# Tuning an antibody against a Clavibacter DUF1905 protein

The target is a DUF1905 domain-containing protein from Clavibacter.

Target sequence (residues unprefixed below): MDDDLPLDFTAPLEVWEARREFMTSVTVPVELGGMLQELGEAGRRGFGSVPVRVRVGLTTWRTSVFPKGDGTWMLPVKRAVRDAQALEVGGPVHVHLEPLG

Starting antibody Fv (heavy chain H:, light chain L:, each numbered sequentially): VH: EVQLVESGGGLVQPGGSLRLSCAASGFTFSNNRMTWVRQAPGKGLEWVSVIYSNGDTYYADSVKGRFTISRHNSKNTLFLQMNSLRAEDTAVYYCARFDDTGSIDVWGQGTTVTVSS VL: DIQMTQSPSSLSASVGDRVTITCRASQSIETRLNWYQQKPGKAPKLLIFAADLLGTGAPSRFSGSGSGTDFTLTISSLQPEDFATYYCQQNYNAEGITFGQGTKLEIK

Computed backbone of the complex, before any changes:
Amino acid sequence: MDDDLPLDFTAPLEVWEARREFMTSVTVPVELGGMLQELGEAGRRGFGSVPVRVRVGLTTWRTSVFPKGDGTWMLPVKRAVRDAQALEVGGPVHVHLEPLG
Amino acid sequence: EVQLVESGGGLVQPGGSLRLSCAASGFTFSNNRMTWVRQAPGKGLEWVSVIYSNGDTYYADSVKGRFTISRHNSKNTLFLQMNSLRAEDTAVYYCARFDDTGSIDVWGQGTTVTVSS
Amino acid sequence: DIQMTQSPSSLSASVGDRVTITCRASQSIETRLNWYQQKPGKAPKLLIFAADLLGTGAPSRFSGSGSGTDFTLTISSLQPEDFATYYCQQNYNAEGITFGQGTKLEIK
Repeated sequence: MDDDLPLDFTAPLEVWEARREFMTSVTVPVELGGMLQELGEAGRRGFGSVPVRVRVGLTTWRTSVFPKGDGTWMLPVKRAVRDAQALEVGGPVHVHLEPLG
Repeated sequence: EVQLVESGGGLVQPGGSLRLSCAASGFTFSNNRMTWVRQAPGKGLEWVSVIYSNGDTYYADSVKGRFTISRHNSKNTLFLQMNSLRAEDTAVYYCARFDDTGSIDVWGQGTTVTVSS
Repeated sequence: DIQMTQSPSSLSASVGDRVTITCRASQSIETRLNWYQQKPGKAPKLLIFAADLLGTGAPSRFSGSGSGTDFTLTISSLQPEDFATYYCQQNYNAEGITFGQGTKLEIK
């Protein structure tokens, strides 16, 4: 049951690749990484990406998380979410993550 | 600066063999999944094969058993050994890189393989 | 294999038009869908990944949407440089990556 998992975390908002300054992400911590790794079937499904439902404050959306190779995962945070929740680069983002696959 | 350069294409008779090479530069080659994608004249894109960082390989059904993808990480080189070639294998073959999102973000210029009597 | 069917196979549109191209998967691929642009004689270029995330260097007039089996690429205001063929590609499983057959966009 997903409500038995520690699906909440806080991480700083980071710029995702310098050439895409309008795109940002947060790092999903290693404590959730093992479950995400299993859902990605050791990189076979979606090249290891995992579809998720995400909640930050009052904003909920669907996206994918991508493995970073060190047991942590990257969660994209689009401009619309940044604007809706007044997120700042370098600031904390409080995330509820629900894997969908 | 990131660059993929294919070589080894040419004219070959049906049933023949060719080995394609792809020289990579400007990134840490051993960290990326690498792939071959082909495009027959006037046709769409067709995925051929992928090799993961750990050496695991996967193939399209159309080439399984005839083609072998491999990599030499210390020389930054990707290979495609193509055996038992058929006329329908005629295409431009692109060497390409998967990024960490599972998308193909870098493509070579392609090398042309023509299988004809 | 998961078959990807694009619609239409070709279309003509005027500069400034809003253009949509669709891609349908033969089974659910969740959001594991990429879009590529290819101009004649060139290698493809990534536009959209994970159904709706803009690829590096892609103009913001391009957007993607969809999940499950039905996906759309939208160009909000067509530019002359958008004359190209567009491909969707699923990467649901490593064992069966497939592309759509392509949509050729011609500018009137």

All structures and outcomes here are computed predictions, and none has been checked by experiment.

Round 1. The changes are H:R33K, H:D100N and L:Y92N. H:R33 lies against F47 and hydrogen-bonds to its backbone, H:D100 grazes F66 and P67, and L:Y92 rests on R45 while bonding backbone to backbone with G46. With these changes, the complex is predicted to form more readily, so this variant becomes the incumbent. H:K33 stays against F47, H:N100 gains a hydrogen bond to the P67 backbone, and L:N92 keeps the G46 bond, which needs no particular side chain. Nearby, L:E30 forms a salt bridge with R62, though L:R32 loses its bonds to S49. The new polar contacts may help, but no single change can claim the credit.

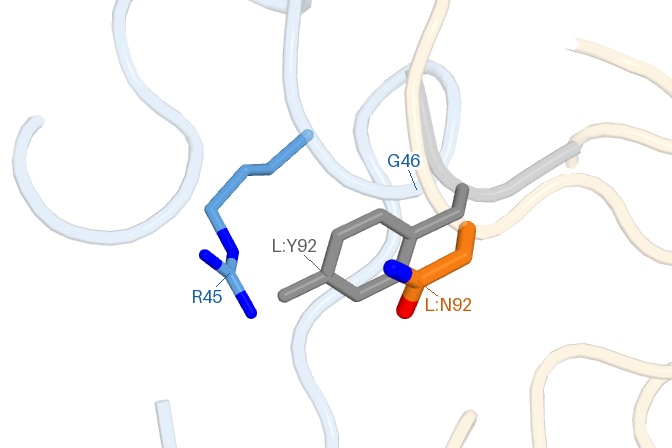
L:Y92N beside R45 and G46, with the old side chain gray, the new one orange and target residues blue. Only one of the repeated predictions is pictured each time, with dashes for its possible hydrogen bonds; the discussion ignores those that don't recur across predictions.

Round 2. Next come H:Y52K and L:E95Q. The CDR-H2 tyrosine covers G43 and hydrogen-bonds to its backbone, while the CDR-L3 glutamate makes a salt bridge with R44. Once both changes are made, the binder is expected to grip more loosely than the incumbent, which stays. H:K52 only brushes G46, L:Q95 hardly reaches R44, and L:A94 loses its backbone bond to R44. Adding a positive charge and removing a negative one probably suits this arginine-rich loop poorly.

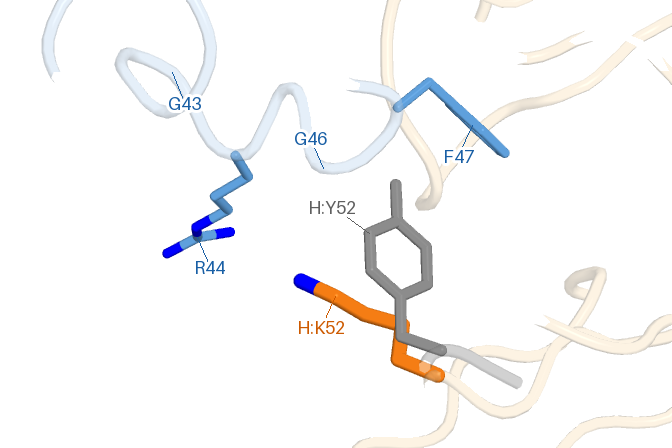
H:Y52K with target residues G43, R44, G46 and F47.

Round 3. L:N92W and L:N93M alter neighbors in CDR-L3. L:N92 holds the backbone bond to G46, and L:N93 sits at the fringe of R44, G46 and F47. Adding the pair should make binding weaker, by prediction, and neither is kept. L:W92 preserves the G46 bond and L:M93 settles against R44 and R45, but the salt bridge from L:E30 to R62 disappears. The extra bulk may disturb the adjoining CDR-L1 loop more than its new contacts repay.

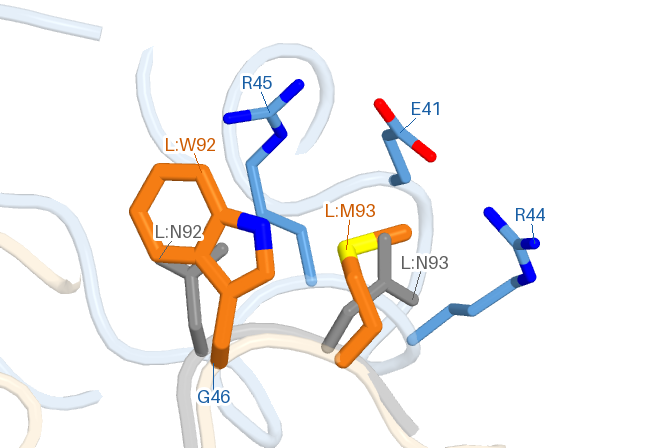
L:N92W and L:N93M near E41, R44, R45 and G46.

Round 4. L:R32K is tried alone. This CDR-L1 arginine lies against G46 and P51 and hydrogen-bonds to the backbone of G101, despite the like charge of R45 close by. The variant's modelled interaction loses strength against the incumbent, so the arginine stays. Lysine makes only glancing contact with S49, while H:Y52 lets go of G43 and L:E30 of R62. Since the charge is unchanged, what matters is probably arginine's reach and its flat, hydrogen-bonding guanidinium group.

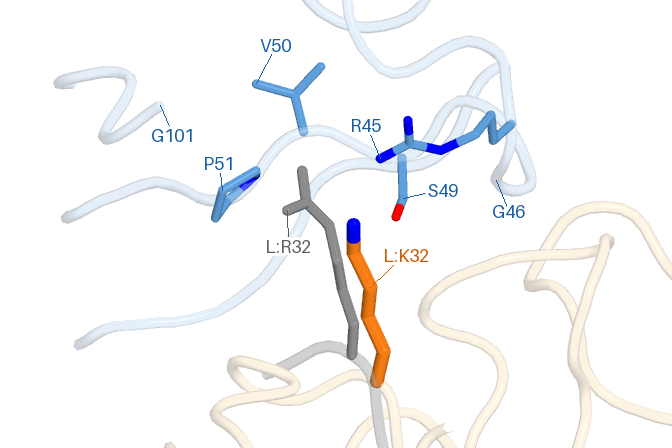
L:R32K among R45, G46, S49, P51 and G101.

Round 5. This round pairs H:K33Y with L:F49D. The lysine flanks F47, and the phenylalanine, a framework residue, touches W16 and F66. The complex is predicted to form far less readily, and the variant is dropped. It has no reliable placement on the target, so there are no new contacts to read. Tyrosine could crowd F47, or aspartate could be costly to bury beside aromatic rings.

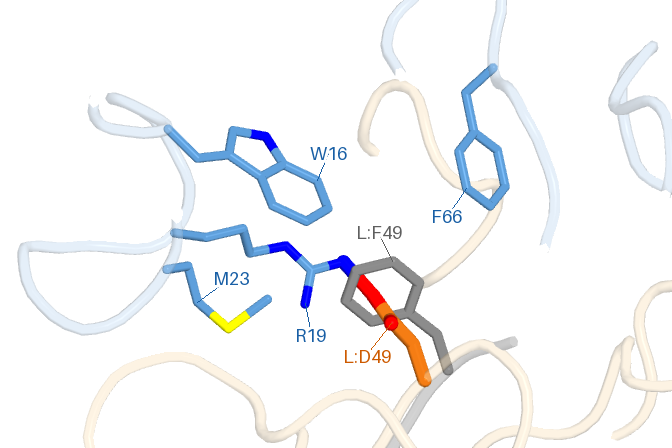
L:F49D with W16, R19, M23 and F66.

Round 6. The changes are L:A50Y, where alanine sits against F66, and L:N91W, where asparagine sits against F47. With both in place, the predicted grip is far looser than the incumbent's, and both are discarded. The prediction settles on no trustworthy arrangement of the complex. Each change puts a large ring where a small residue already meets a target phenylalanine, so lack of room is a plausible cause.

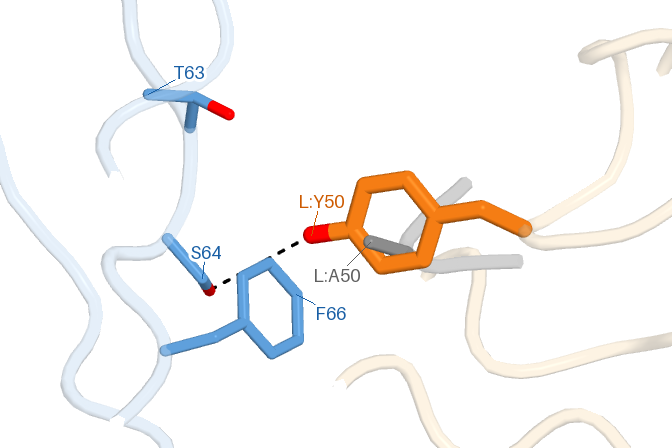
L:A50Y next to T63, S64 and F66.

Round 7. H:G102P comes with L:T56S. The CDR-H3 glycine skims G46 and F47, and the CDR-L2 threonine has only marginal contact with R19. Together they are predicted to make binding much weaker, and the incumbent stands. Proline now presses against G46 and F47, serine remains marginal, and H:D56 gains a salt bridge with R44, but H:Y52 loses G43. Proline's rigid ring may displace the target loop, though the serine's share is untested.

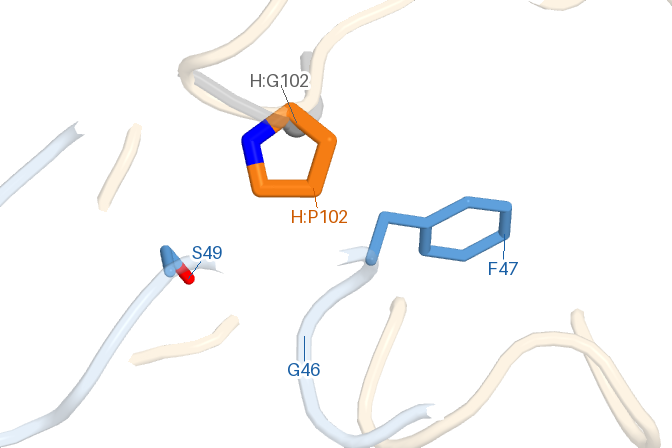
H:G102P beside G46, F47 and S49.

Round 8. Now come H:F98I and L:T31Q. The CDR-H3 phenylalanine contacts F47, and the CDR-L1 threonine hydrogen-bonds to S64. The computed interaction gains strength, making this variant the new incumbent. H:I98 still meets F47, while L:Q31 gives up the hydrogen bond and lies loosely near R62, T63 and S64. The contacts do not explain the gain, although a smaller hydrophobic side chain might fit F47 more comfortably.

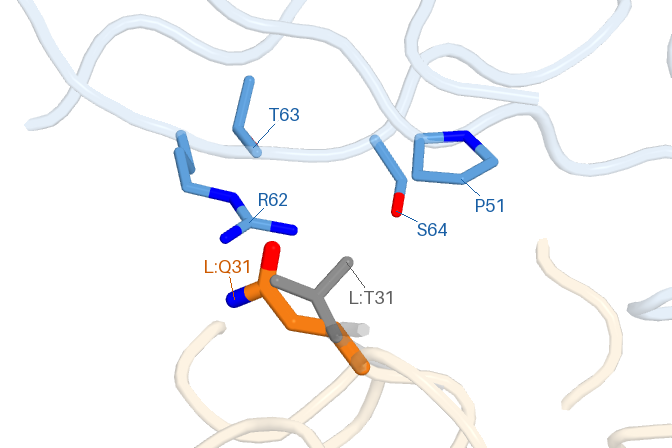
L:T31Q with P51, R62, T63 and S64.

Round 9. L:E30F replaces a CDR-L1 glutamate that now rests against P51. The complex is predicted to form more readily, and the change is carried forward into a new incumbent. The ring keeps P51 and extends to L100 and G101 at the target's C-terminus. Elsewhere, H:V50 meets F47, L:R32 bonds to the G101 backbone and L:F49 reaches R20. Proline and leucine offer a nonpolar surface, which an aromatic ring probably covers better than a carboxylate does.

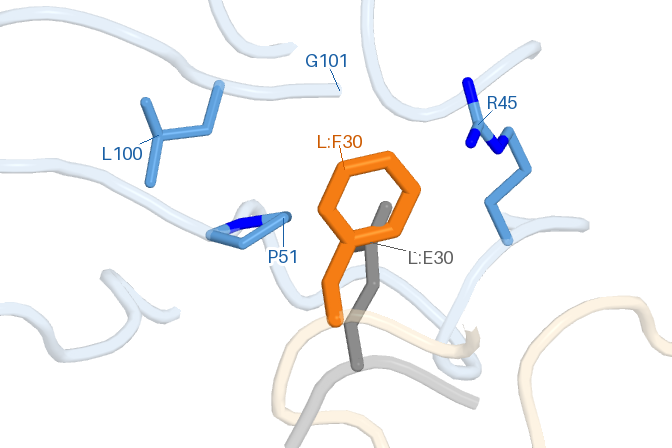
L:E30F near R45, P51, L100 and G101.

Round 10. The changes are H:Y58K, L:F49S and L:I97L. H:Y58 lies along R44, L:F49 touches W16, R20 and F66, and L:I97 contacts F47. Once they are made, the binder is expected to hold the target more loosely, so the incumbent remains. H:K58 finds no lasting partner, L:S49 hydrogen-bonds to R19, and L:L97 still meets F47, although H:V50 no longer does. Repulsion between lysine and R44 is one possible cause, but this round cannot separate the changes.

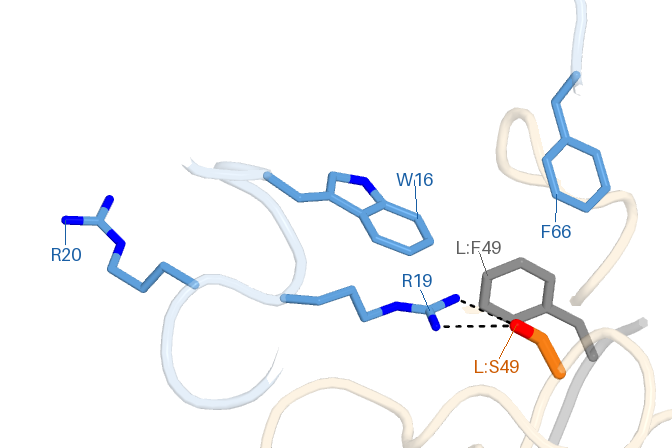
L:F49S with W16, R19, R20 and F66.

Round 11. L:F49S is now tried alone, removing the ring that touches W16, R20 and F66. Its predicted effect on binding is about nil, and the incumbent keeps its place. Serine again bonds to R19, while L:T56 loses its hydrogen bond to R20. The ring therefore seems dispensable, perhaps because the new bond compensates. That points to H:Y58K, L:I97L or the combination as the trouble in round 10, and suggests that losing the ring does not by itself explain round 5.

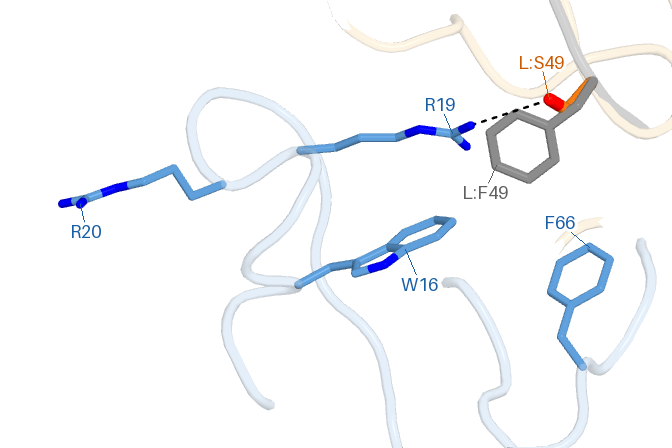
L:F49S as a single change, beside W16, R19, R20 and F66.

Round 12. This round combines H:K33M, H:Y58D and L:L53W. In the incumbent, H:K33 touches F47 and bonds to its backbone, H:Y58 lies along R44, and L:L53 contacts F66 and P76. The modelled interaction loses strength, and none of the changes is kept. Methionine touches F47 but cannot donate the hydrogen bond, and aspartate forms a salt bridge with R44. Tryptophan leaves F66 to reach W16, M23, P76 and K78 and bond to T63, while L:F49 and L:T56 lose R20. The new contacts apparently fail to repay those given up. With either charge at H:58 appearing in a poorer variant, tyrosine may be the better partner for R44, though neither swap was isolated.

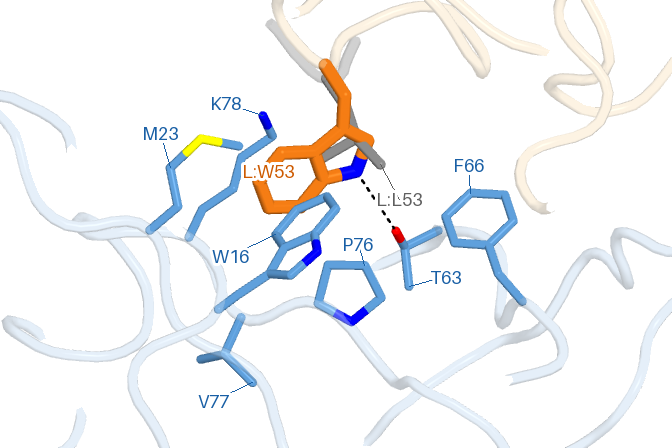
L:L53W among W16, M23, T63, F66, P76 and K78.

Round 13. H:G102D gives a side chain to the glycine that skims G46 and F47. The complex is predicted to form less readily, so glycine stays. Aspartate contacts F47 and hydrogen-bonds to the G48 backbone, but H:V50 loses F47, H:Y58 loses R44, and L:R32 shifts from R45 toward R44. As with proline in round 7, a local gain comes with losses elsewhere along the same target loop. Glycine probably leaves that loop the room it needs.

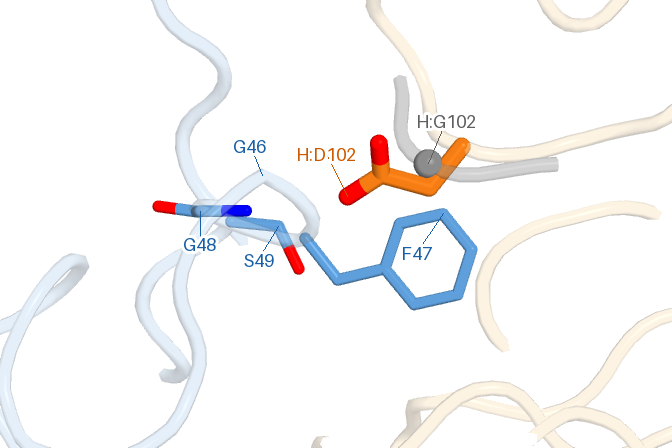
H:G102D with G46, F47, G48 and S49.

Round 14. The changes are H:K33Q, H:Y52W and L:R32A. H:K33 and H:Y52 both touch F47, and they bond to the backbones of F47 and G43, respectively. L:R32 spans R45, G46 and P51 and bonds to the backbones of S49 and G101. The predicted grip becomes far looser than the incumbent's, and the variant is set aside. H:Q33 and H:W52 keep touching F47, and the tryptophan adds R44, but both backbone bonds are gone. L:A32 makes no consistent contact. Round 4 suggests that losing the arginine matters, and the lost heavy-chain bonds may add to the cost.

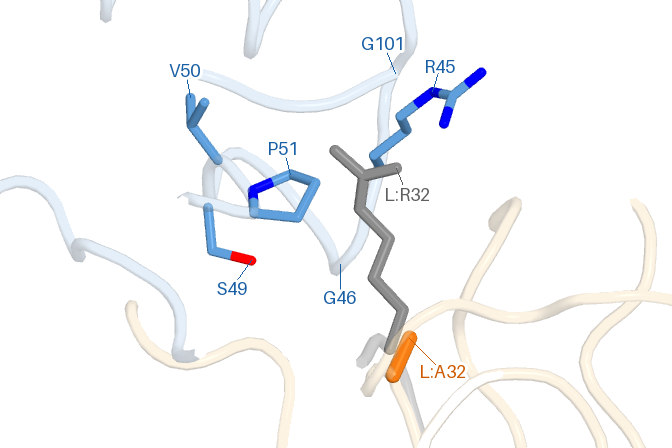
L:R32A with R45, G46, S49, P51 and G101.

Round 15. H:I98N and L:I97R replace isoleucines that both contact F47. Adding them is predicted to make binding much weaker, and the incumbent stays. No dependable bound structure emerges. Polar and charged groups are likely poor company for the F47 ring, and the new arginine might also repel R44.

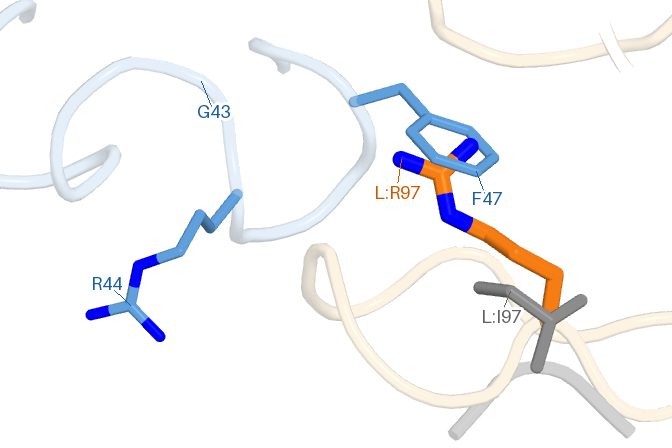
L:I97R near G43, R44 and F47, with the variant laid onto the earlier design's pose.

Round 16. The changes are L:R32L, L:F49D and L:A50G. L:R32 reaches from R45 across to G101, L:F49 touches W16, R20 and F66, and L:A50 sits against F66. The computed interaction loses a great deal of strength, so all are rejected. The variant cannot be positioned with confidence, leaving the cause uncertain. Leucine cannot make arginine's side-chain hydrogen bonds, and the other changes strip nonpolar cover from F66.

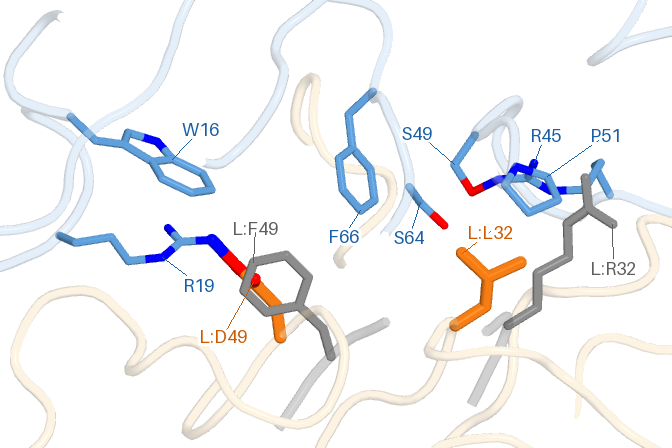
L:R32L and L:F49D with W16, R19, R45, S49, P51 and F66.

The best design overall is the incumbent from round 9, carrying H:R33K, H:F98I, H:D100N, L:E30F, L:T31Q and L:Y92N. It is predicted to bind far better than the start, with a confidently modelled interface.

Final sequence: VH: EVQLVESGGGLVQPGGSLRLSCAASGFTFSNNKMTWVRQAPGKGLEWVSVIYSNGDTYYADSVKGRFTISRHNSKNTLFLQMNSLRAEDTAVYYCARIDNTGSIDVWGQGTTVTVSS VL: DIQMTQSPSSLSASVGDRVTITCRASQSIFQRLNWYQQKPGKAPKLLIFAADLLGTGAPSRFSGSGSGTDFTLTISSLQPEDFATYYCQQNNNAEGITFGQGTKLEIK

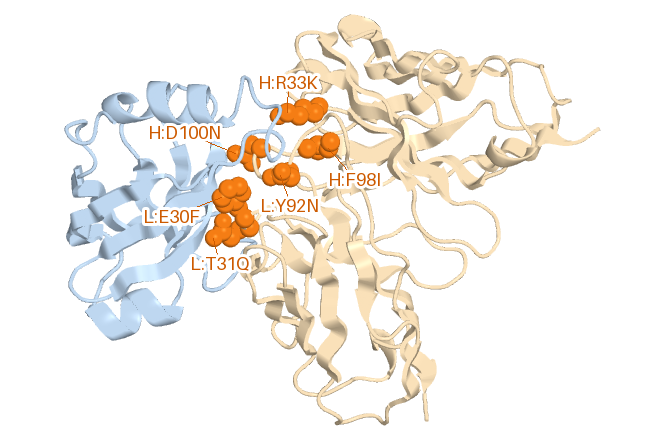
The final complex, with the target pale blue, the binder pale orange and side chains that differ from the start as orange spheres.

The predictions favor a binder built around the target loop from G43 to F47. F47 wants a largely nonpolar cradle, supplied by H:V50, H:Y52, H:I98 and L:I97, with glycine at H:102 leaving space. The loop's backbone takes hydrogen bonds from H:K33, H:Y52, L:N91, L:N92 and L:A94, while R44 is met by the ring of H:Y58 and the negative charge of L:E95.

Beyond that loop, single changes give the clearest support to arginine at L:32, bonding to the S49 and G101 backbones, and phenylalanine at L:30, covering P51 and L100. The favored design also has modest nonpolar residues against F66 (L:A50 and L:L53), H:N100 bonding to P67, and acidic L:D52 paired with K78. L:49 accepts either phenylalanine or serine.

The predictions argue against replacing L:R32 or H:G102. More tentatively, since these changes came in groups, they disfavor large rings at H:33, L:50 and L:91, aspartate at L:49, polar replacements for the isoleucines around F47, and added positive charge near R44. A new contact tends to be worth having only if the existing hold on the target loop survives it.